# Side-chain swaps in a nanobody designed against Immunity protein 35

The target was the bacterial Immunity protein 35, possibly a single domain of it: MSLWRFDQVPNAATLTTRQVLEEKKPILVAVHYASDHSWAFLCGTTDDEKDARVIRLGEAHLLDPTIAGISTLPPGHRAYRSLVGGPWTKEKIED

The starting binder was this nanobody, numbered sequentially along its chain: EVQLVESGGGVVQPGGSLRLSCVASRIDIAPFIMAWYRQTPGNQRDWLATINSEGKTKYADSVKGRFTVSRDNAKNTVYLQMNSLRPEDTALYYCRDSAGGYWGQGTLVTVSS

Computed backbone of the complex, before any changes:
Amino acid sequence: MSLWRFDQVPNAATLTTRQVLEEKKPILVAVHYASDHSWAFLCGTTDDEKDARVIRLGEAHLLDPTIAGISTLPPGHRAYRSLVGGPWTKEKIED
Amino acid sequence: EVQLVESGGGVVQPGGSLRLSCVASRIDIAPFIMAWYRQTPGNQRDWLATINSEGKTKYADSVKGRFTVSRDNAKNTVYLQMNSLRPEDTALYYCRDSAGGYWGQGTLVTVSS
Repeated sequence: MSLWRFDQVPNAATLTTRQVLEEKKPILVAVHYASDHSWAFLCGTTDDEKDARVIRLGEAHLLDPTIAGISTLPPGHRAYRSLVGGPWTKEKIED
Repeated sequence: EVQLVESGGGVVQPGGSLRLSCVASRIDIAPFIMAWYRQTPGNQRDWLATINSEGKTKYADSVKGRFTVSRDNAKNTVYLQMNSLRPEDTALYYCRDSAGGYWGQGTLVTVSS
């Protein structure tokens, strides 16, 4: 059982995609938005609004506990990796 | 910092072709959706084409059948092949990654009759 490492509560809303939830596509990109401090967890396959899904941060963590590795990513930053369990590259994003 | 550098623009006659390149540095484009946009003076950037991490593509109606987007992840590069160019394709062309807020400097395409 992974320790909870995020500074937000598990029931905080996050954005993901149908492909992550239903097609089991890997989470390879995470964004921590400056505007509302929300998260997105993405697979790089869709930008279609119809595929957007809102889940709790705790649910995203249960789906892929390795996202805990970017729990300290500041707002206004994104992180990406080449595979689940691989090292994250973090970078600041423009608003 | 991430840089996306577009190149391959130039002056071409109507009906001509150009191939644009977008080379990324300090980012691995592989997990990202990549897109091409264009902009004319005084207007917002218009979306043209998208290629996802698995190579699936989408096109705006205005360019479908004439433009082809592709990617070469090993070279960290996205391409836009533009055929059957028209004067209304004259614009500054940009590439962008799906999660980024960065725009490159763009590459100018001029189609003159």

All structures and binding effects described here were predicted by computation, and none was measured in a laboratory.

1. The swap Y102K altered a tyrosine in the binder's CDR3 that hydrogen-bonded to the backbone of target K92 and lay against target E94. Following Y102K, the binder was predicted to hold the target more strongly, and this design became the incumbent, the basis for further swaps. The lysine kept the E94 contact without the hydrogen bond, and binder V2 gained a contact with target E91. A positive charge probably suited this acidic stretch, although no salt bridge appeared at this stage.

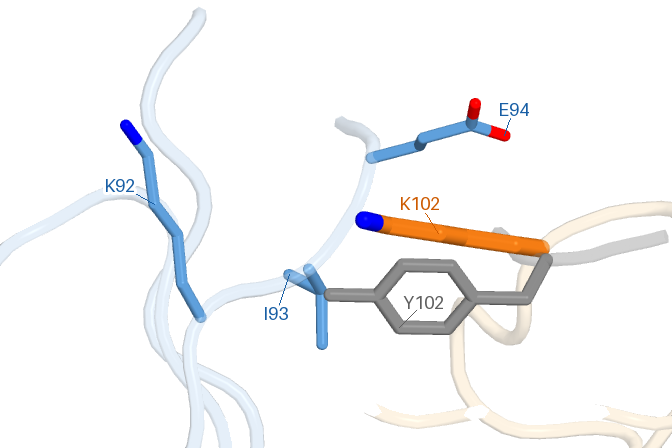
Y102K beside target K92, I93 and E94, with the old side chain in gray, the new one in orange and the target's residues in blue. Here and below, any dashes link polar atoms that lie close in one sampled model; the discussion ignores those that don't recur across predictions.

2. I33L in CDR1 and S53D in CDR2 were made together. Binder I33 had rested along the target loop from G44 to D47, and binder S53 had hydrogen-bonded to the backbone of G44. The pair brought a computed gain in affinity, and both swaps entered the incumbent. The pose shifted: L33 made a backbone-to-backbone hydrogen bond with target G44 and covered T45 to D47, while D53 formed a salt bridge with target K25 and touched T45. Either new bond could have helped, and the swaps could not be credited separately.

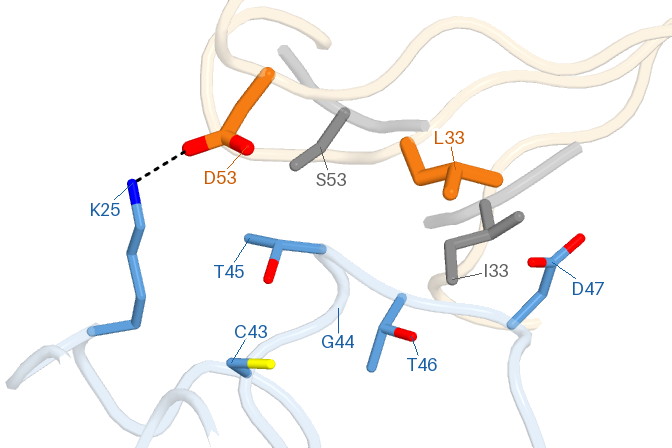
I33L and S53D with target K25 and the stretch from C43 to D47.

3. F32S replaced a CDR1 phenylalanine that sat against target L28 and G44. The predicted verdict was severely detrimental, and the incumbent stood. The variant could not be placed reliably on the target. A small polar serine presumably left bare a surface that the ring had covered.

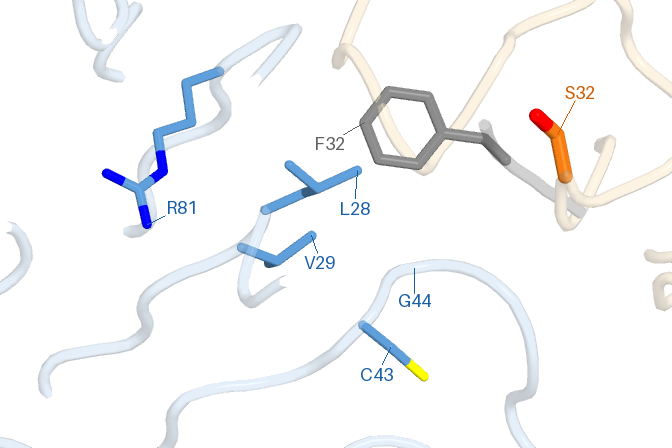
F32S near target L28, V29 and G44.

4. L33Y enlarged the binder leucine that bonded to the backbone of target G44 and lay over T45 to D47. The swap seemed, in the model, to diminish affinity and was dropped. Tyrosine retained all these contacts, and binder F32 and T50 gained others with target V29 and D47, respectively. The contacts therefore did not explain the loss, though leucine's shape may have fitted the loop better.

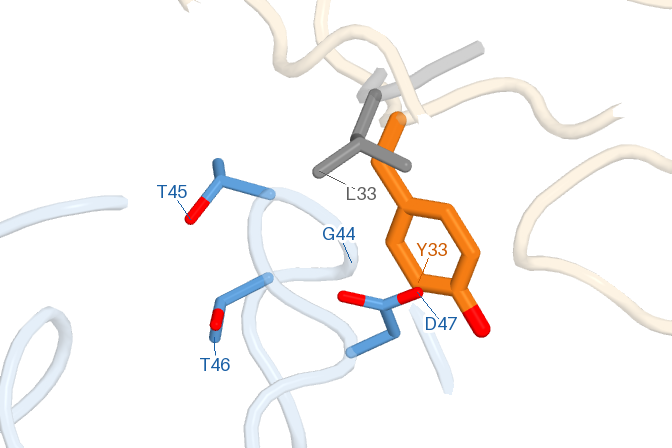
L33Y along target G44 to D47.

5. L33P put proline at the same binder position, where leucine paired its backbone with that of target G44. With this swap the binder was expected to bind far more weakly, and leucine stayed. No dependable model of the complex emerged. Proline has no backbone NH to donate and restricts the chain's geometry, so it may have disrupted the pairing.

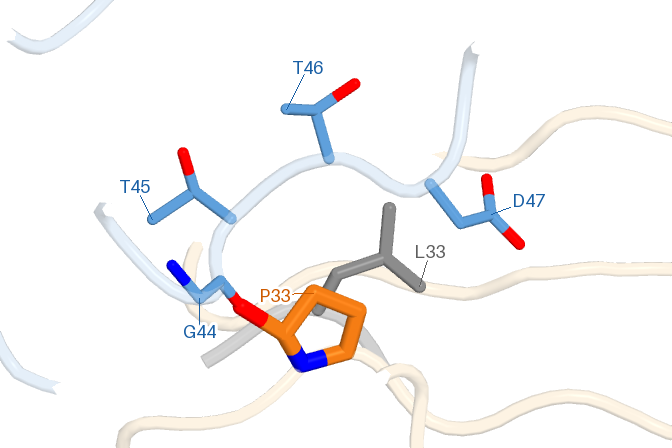
L33P along target G44 to D47.

6. F32M exchanged the binder ring lying on target L28 and G44 for a flexible hydrophobic chain. The calculation gave a large loss in affinity, leaving the incumbent in place. Methionine touched target G44 and Y80 but not L28, and binder A99 moved from target Y80 to V29. Hydrophobicity alone was apparently insufficient at a site that seemed to need a broad, rigid ring.

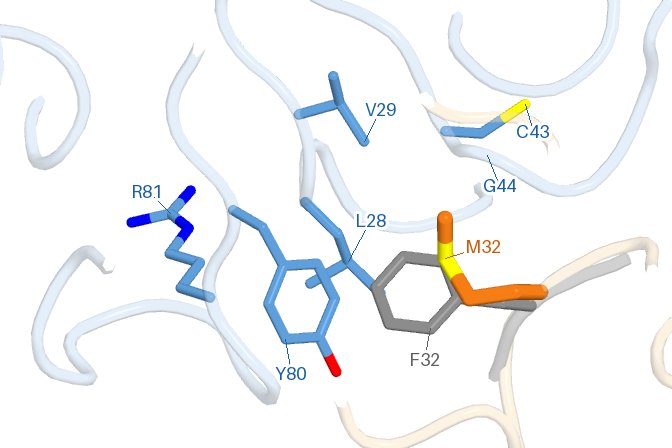
F32M among target L28, V29, G44 and Y80.

7. F32L was combined with E54Y. Binder F32 contacted target L28 and G44, and binder E54, in CDR2, formed a salt bridge with target K25. The pair was computed to be highly detrimental, and neither swap was kept. Leucine, like methionine, reached target G44 and Y80 but missed L28, while Y54 found no lasting partner. The missing ring, the missing charge or both could have been responsible.

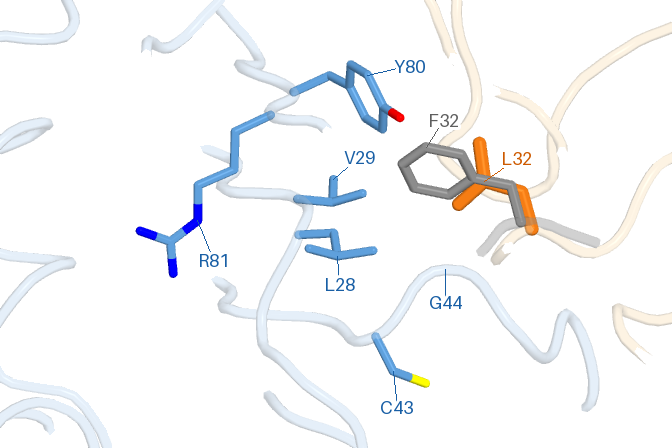
F32L among target L28, V29, G44 and Y80.

8. I27G removed a CDR1 side chain that leaned on target Y80. It appeared to lower the predicted affinity and was not retained. Glycine made no persistent contact, and binder E1 came close to the similarly charged target E91. Having no side chain at all may have uncovered Y80 and loosened the binder's loop.

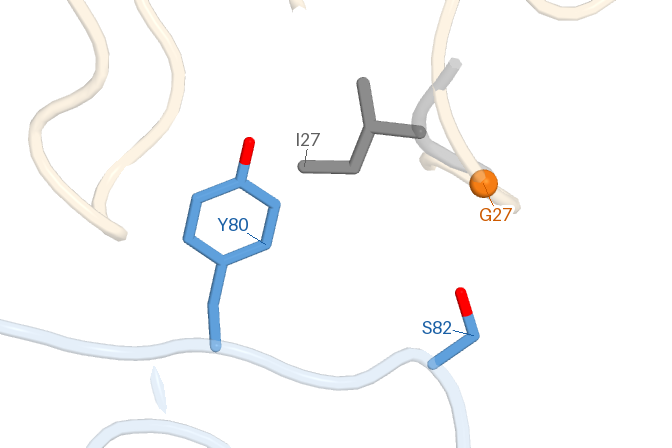
I27G near target Y80 and S82.

9. T50S trimmed a methyl group from a CDR2 threonine that only grazed target D47. After T50S, the modelled binder bound more strongly, and this design became the incumbent. Serine hydrogen-bonded to D47, and binder S98 gained a backbone hydrogen bond to target R78. Without the methyl, the hydroxyl was probably freer to turn toward the carboxylate.

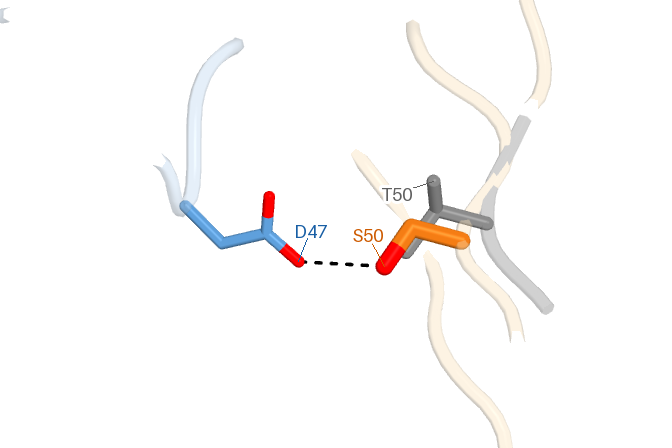
T50S beside target D47.

10. K58H replaced a CDR2 lysine that formed a salt bridge with target D47. The variant showed a predicted loss in affinity, so lysine remained. Histidine held no stable contact, and binder S50 also lost its hydrogen bond to D47. Shorter and mostly uncharged at neutral pH, histidine was likely a poor substitute beside this acid.

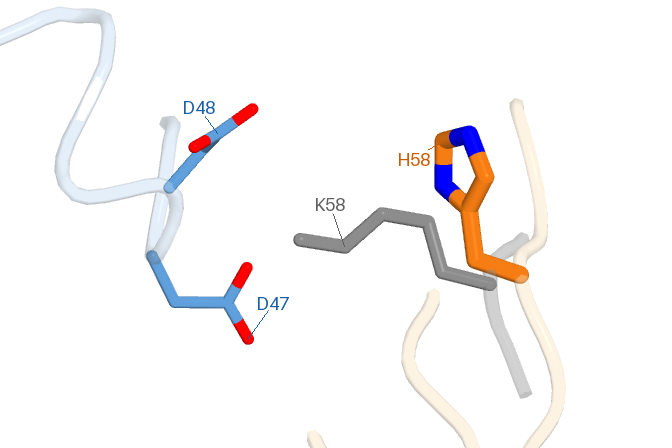
K58H near target D47 and D48.

11. D97L changed a CDR3 aspartate that had paired with target R78 in the starting design but had no regular partner in the incumbent. The swap was predicted to be beneficial and was carried into a new incumbent. Leucine settled against target Y80. Binder V2, I27 and D28 gained contacts with target T89, R81 and S82, respectively, and binder R96 no longer crowded the positive target R78, although binder S98 lost hydrogen bonds. Trading an idle charge for a hydrophobic group beside an aromatic ring plausibly accounted for the gain.

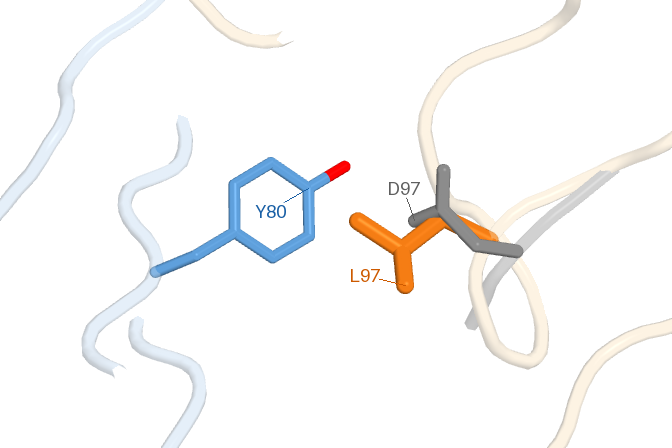
D97L beside target Y80.

12. L33V came with G100D. Binder L33 ran along target G44 to D47, and binder G100, in CDR3, made a backbone hydrogen bond to target R78. Together the swaps seemed to reduce the computed affinity, and both were discarded. Valine preserved leucine's contacts, whereas D100 lost the R78 bond and lay against target L42. Binder S98 also parted from target G44. An acid in place of a flexible glycine may have disturbed CDR3, but valine's share of the loss was unknown.

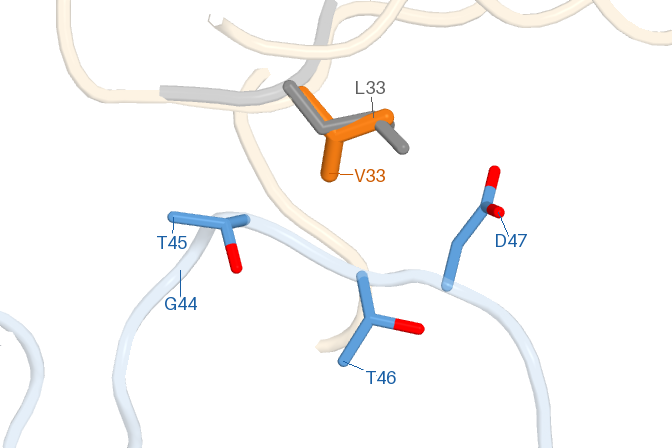
L33V along target G44 to D47.

13. F32D introduced a charge in place of the binder ring, which by now contacted target L28, V29, G44 and Y80. The resulting binder was predicted to bind much more weakly, and the incumbent was unchanged. Its position on the target was left uncertain. Aspartate lacked the ring and would probably have had to shed water to enter this largely nonpolar patch.

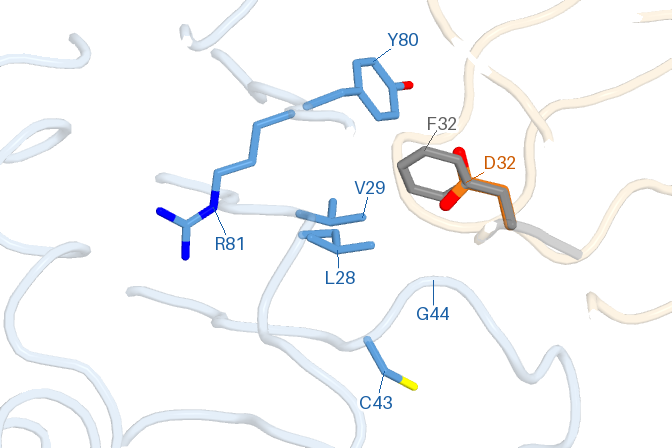
F32D laid onto the earlier design's pose, near target L28, V29, G44 and Y80.

14. L33K placed a positive charge where the binder's leucine bonded to target G44 and covered T45, T46 and D47. The model indicated a loss in affinity, and leucine was kept. Lysine preserved the G44 bond and the T45 contact and formed a salt bridge with D47. However, it no longer covered T46, and binder S50 and A99 lost their contacts with D47 as binder S98 gained one. The salt bridge seemingly displaced existing interactions instead of adding to them.

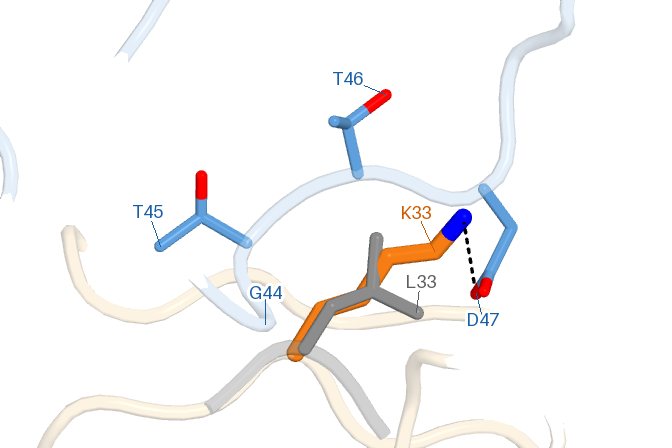
L33K along target G44 to D47.

15. P31F substituted a large ring for a CDR1 proline that touched target L28 and S82. The predicted effect was inconsequential, and the incumbent stood. Phenylalanine met the same residues, while binder V2, I27 and D28 lost their contacts with target T89, R81 and S82. The extra bulk apparently found nothing further to fill.

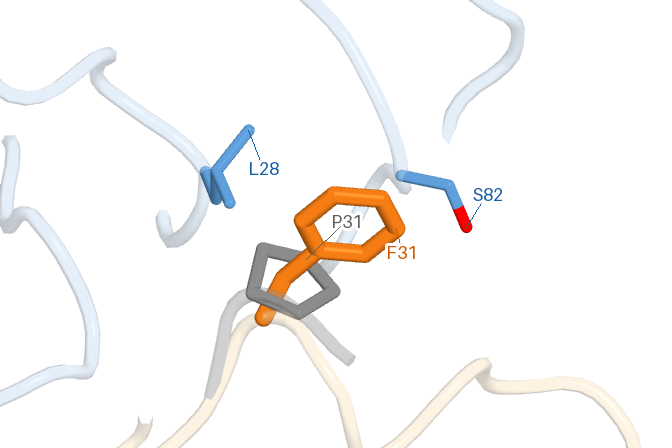
P31F near target L28 and S82.

16. P31T tried a small polar residue in place of the same binder proline beside target L28 and S82. It seemed to leave the modelled affinity essentially intact and was not adopted. Threonine merely brushed target L28, G44, T45 and S82. The peripheral contacts lost with P31F disappeared again, while binder V2 and S98 gained hydrogen bonds to target E91 and G44, respectively. Tolerance of such different residues suggested that this side chain contributed little.

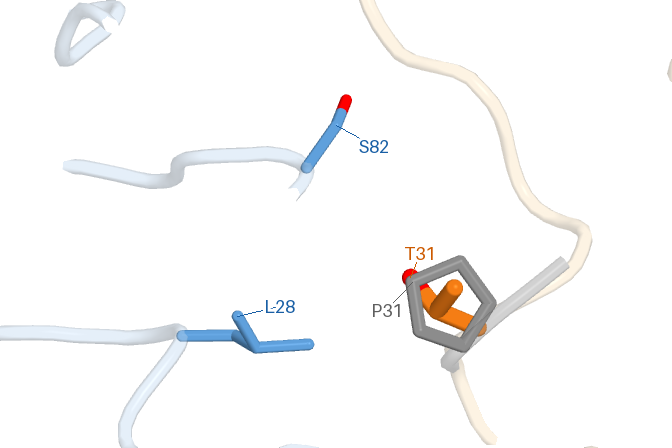
P31T near target L28 and S82.

17. D28N was paired with S50A. Binder D28, in CDR1, hydrogen-bonded through its backbone to target S82, and binder S50 bonded to target D47. Following both swaps, the binder was expected to bind more weakly, so neither was kept. N28 maintained the backbone bond, but A50 scarcely reached D47, and binder F32 lost contact with target Y80. The missing hydroxyl was a plausible cause, consistent with T50S, although the pairing prevented a firm assignment.

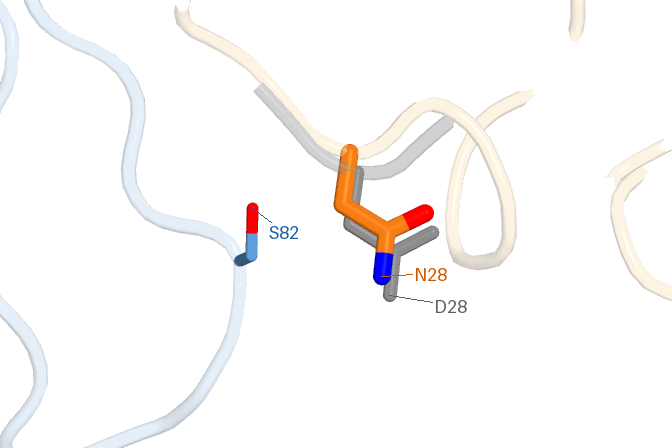
D28N beside target S82.

18. R96Y replaced a CDR3 arginine that formed a salt bridge with D95, the last residue of the target sequence. The computed result was a steep loss in affinity, and arginine stayed. Tyrosine had no enduring target contact, and binder A99 shifted from target D47 to V29. Removing the charge pair probably mattered, and the base of CDR3 may also have been disturbed.

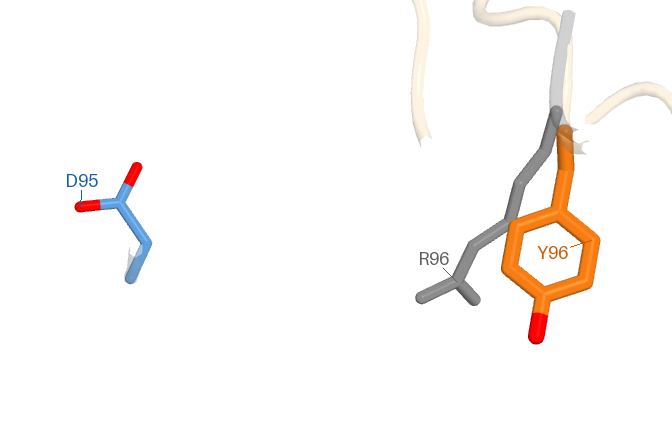
R96Y near target D95.

19. I27T made a polar residue of the binder isoleucine resting on target Y80 and R81. The swap was judged inconsequential for predicted affinity, and the incumbent remained. Threonine only skimmed target Y80 and S82, binder D28 lost its bond to S82, and binder V2 moved from target T89 to E91. Taken with I27G, this suggested that a branched side chain sufficed here even without close packing.

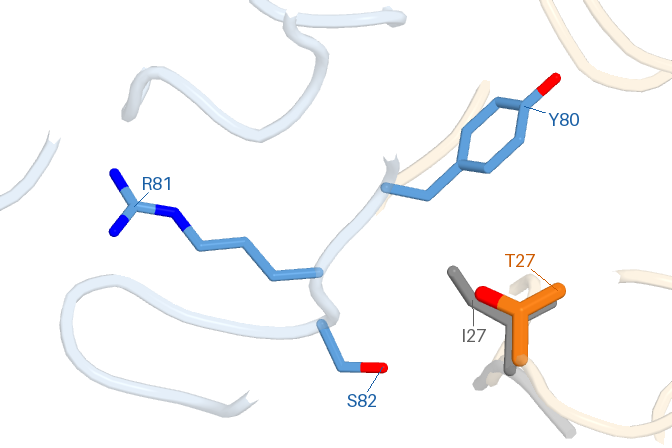
I27T near target Y80, R81 and S82.

The best design overall was design 11, which carried I33L, T50S, S53D, D97L and Y102K. It was predicted to bind far better than the starting nanobody, through a confidently modelled interface.

Its sequence was: EVQLVESGGGVVQPGGSLRLSCVASRIDIAPFLMAWYRQTPGNQRDWLASINDEGKTKYADSVKGRFTVSRDNAKNTVYLQMNSLRPEDTALYYCRLSAGGKWGQGTLVTVSS

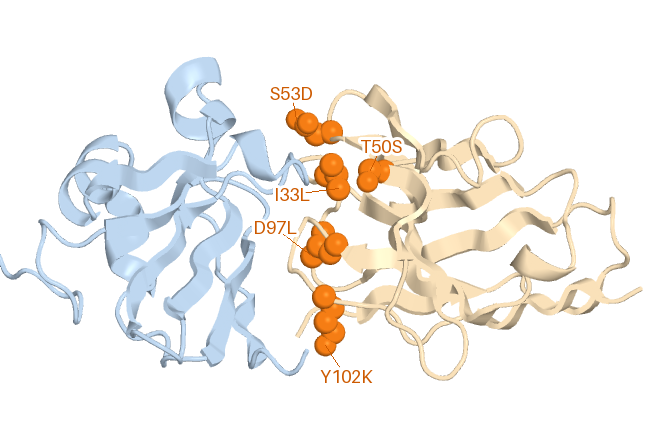
The final complex, with the target in pale blue, the binder in pale orange and the side chains that differ from the start as orange spheres.

The predictions favored a binder that covered the target's nonpolar patch at L28, V29 and Y80 and followed its loop from G44 to D47. Binder position 32 needed phenylalanine among the residues tried, since every design with a small, acidic or non-aromatic hydrophobic replacement fared far worse. Leucine at binder position 97 extended the cover over target Y80. Binder position 33 did best with leucine and a backbone able to bond to target G44, with tyrosine, lysine and especially proline to be avoided.

Around this core, the models preferred complementary polar groups. Target D47 was served by a small hydroxyl at binder position 50 and by lysine at binder position 58, where histidine did worse, although the lysine's salt bridge was not seen in the final model. Binder R96 paired with target D95 and was very costly to replace with tyrosine, and binder K102 ultimately formed a salt bridge with target E91. Binder D53 and E54 faced target K25, and binder G100 bonded to target R78, though these positions were changed only in paired swaps. Binder position 31 was permissive, and position 27 accepted threonine but not glycine. The predictions gave no reason to pursue a new contact at the expense of the ring at binder position 32 or the existing bonds to the target loop.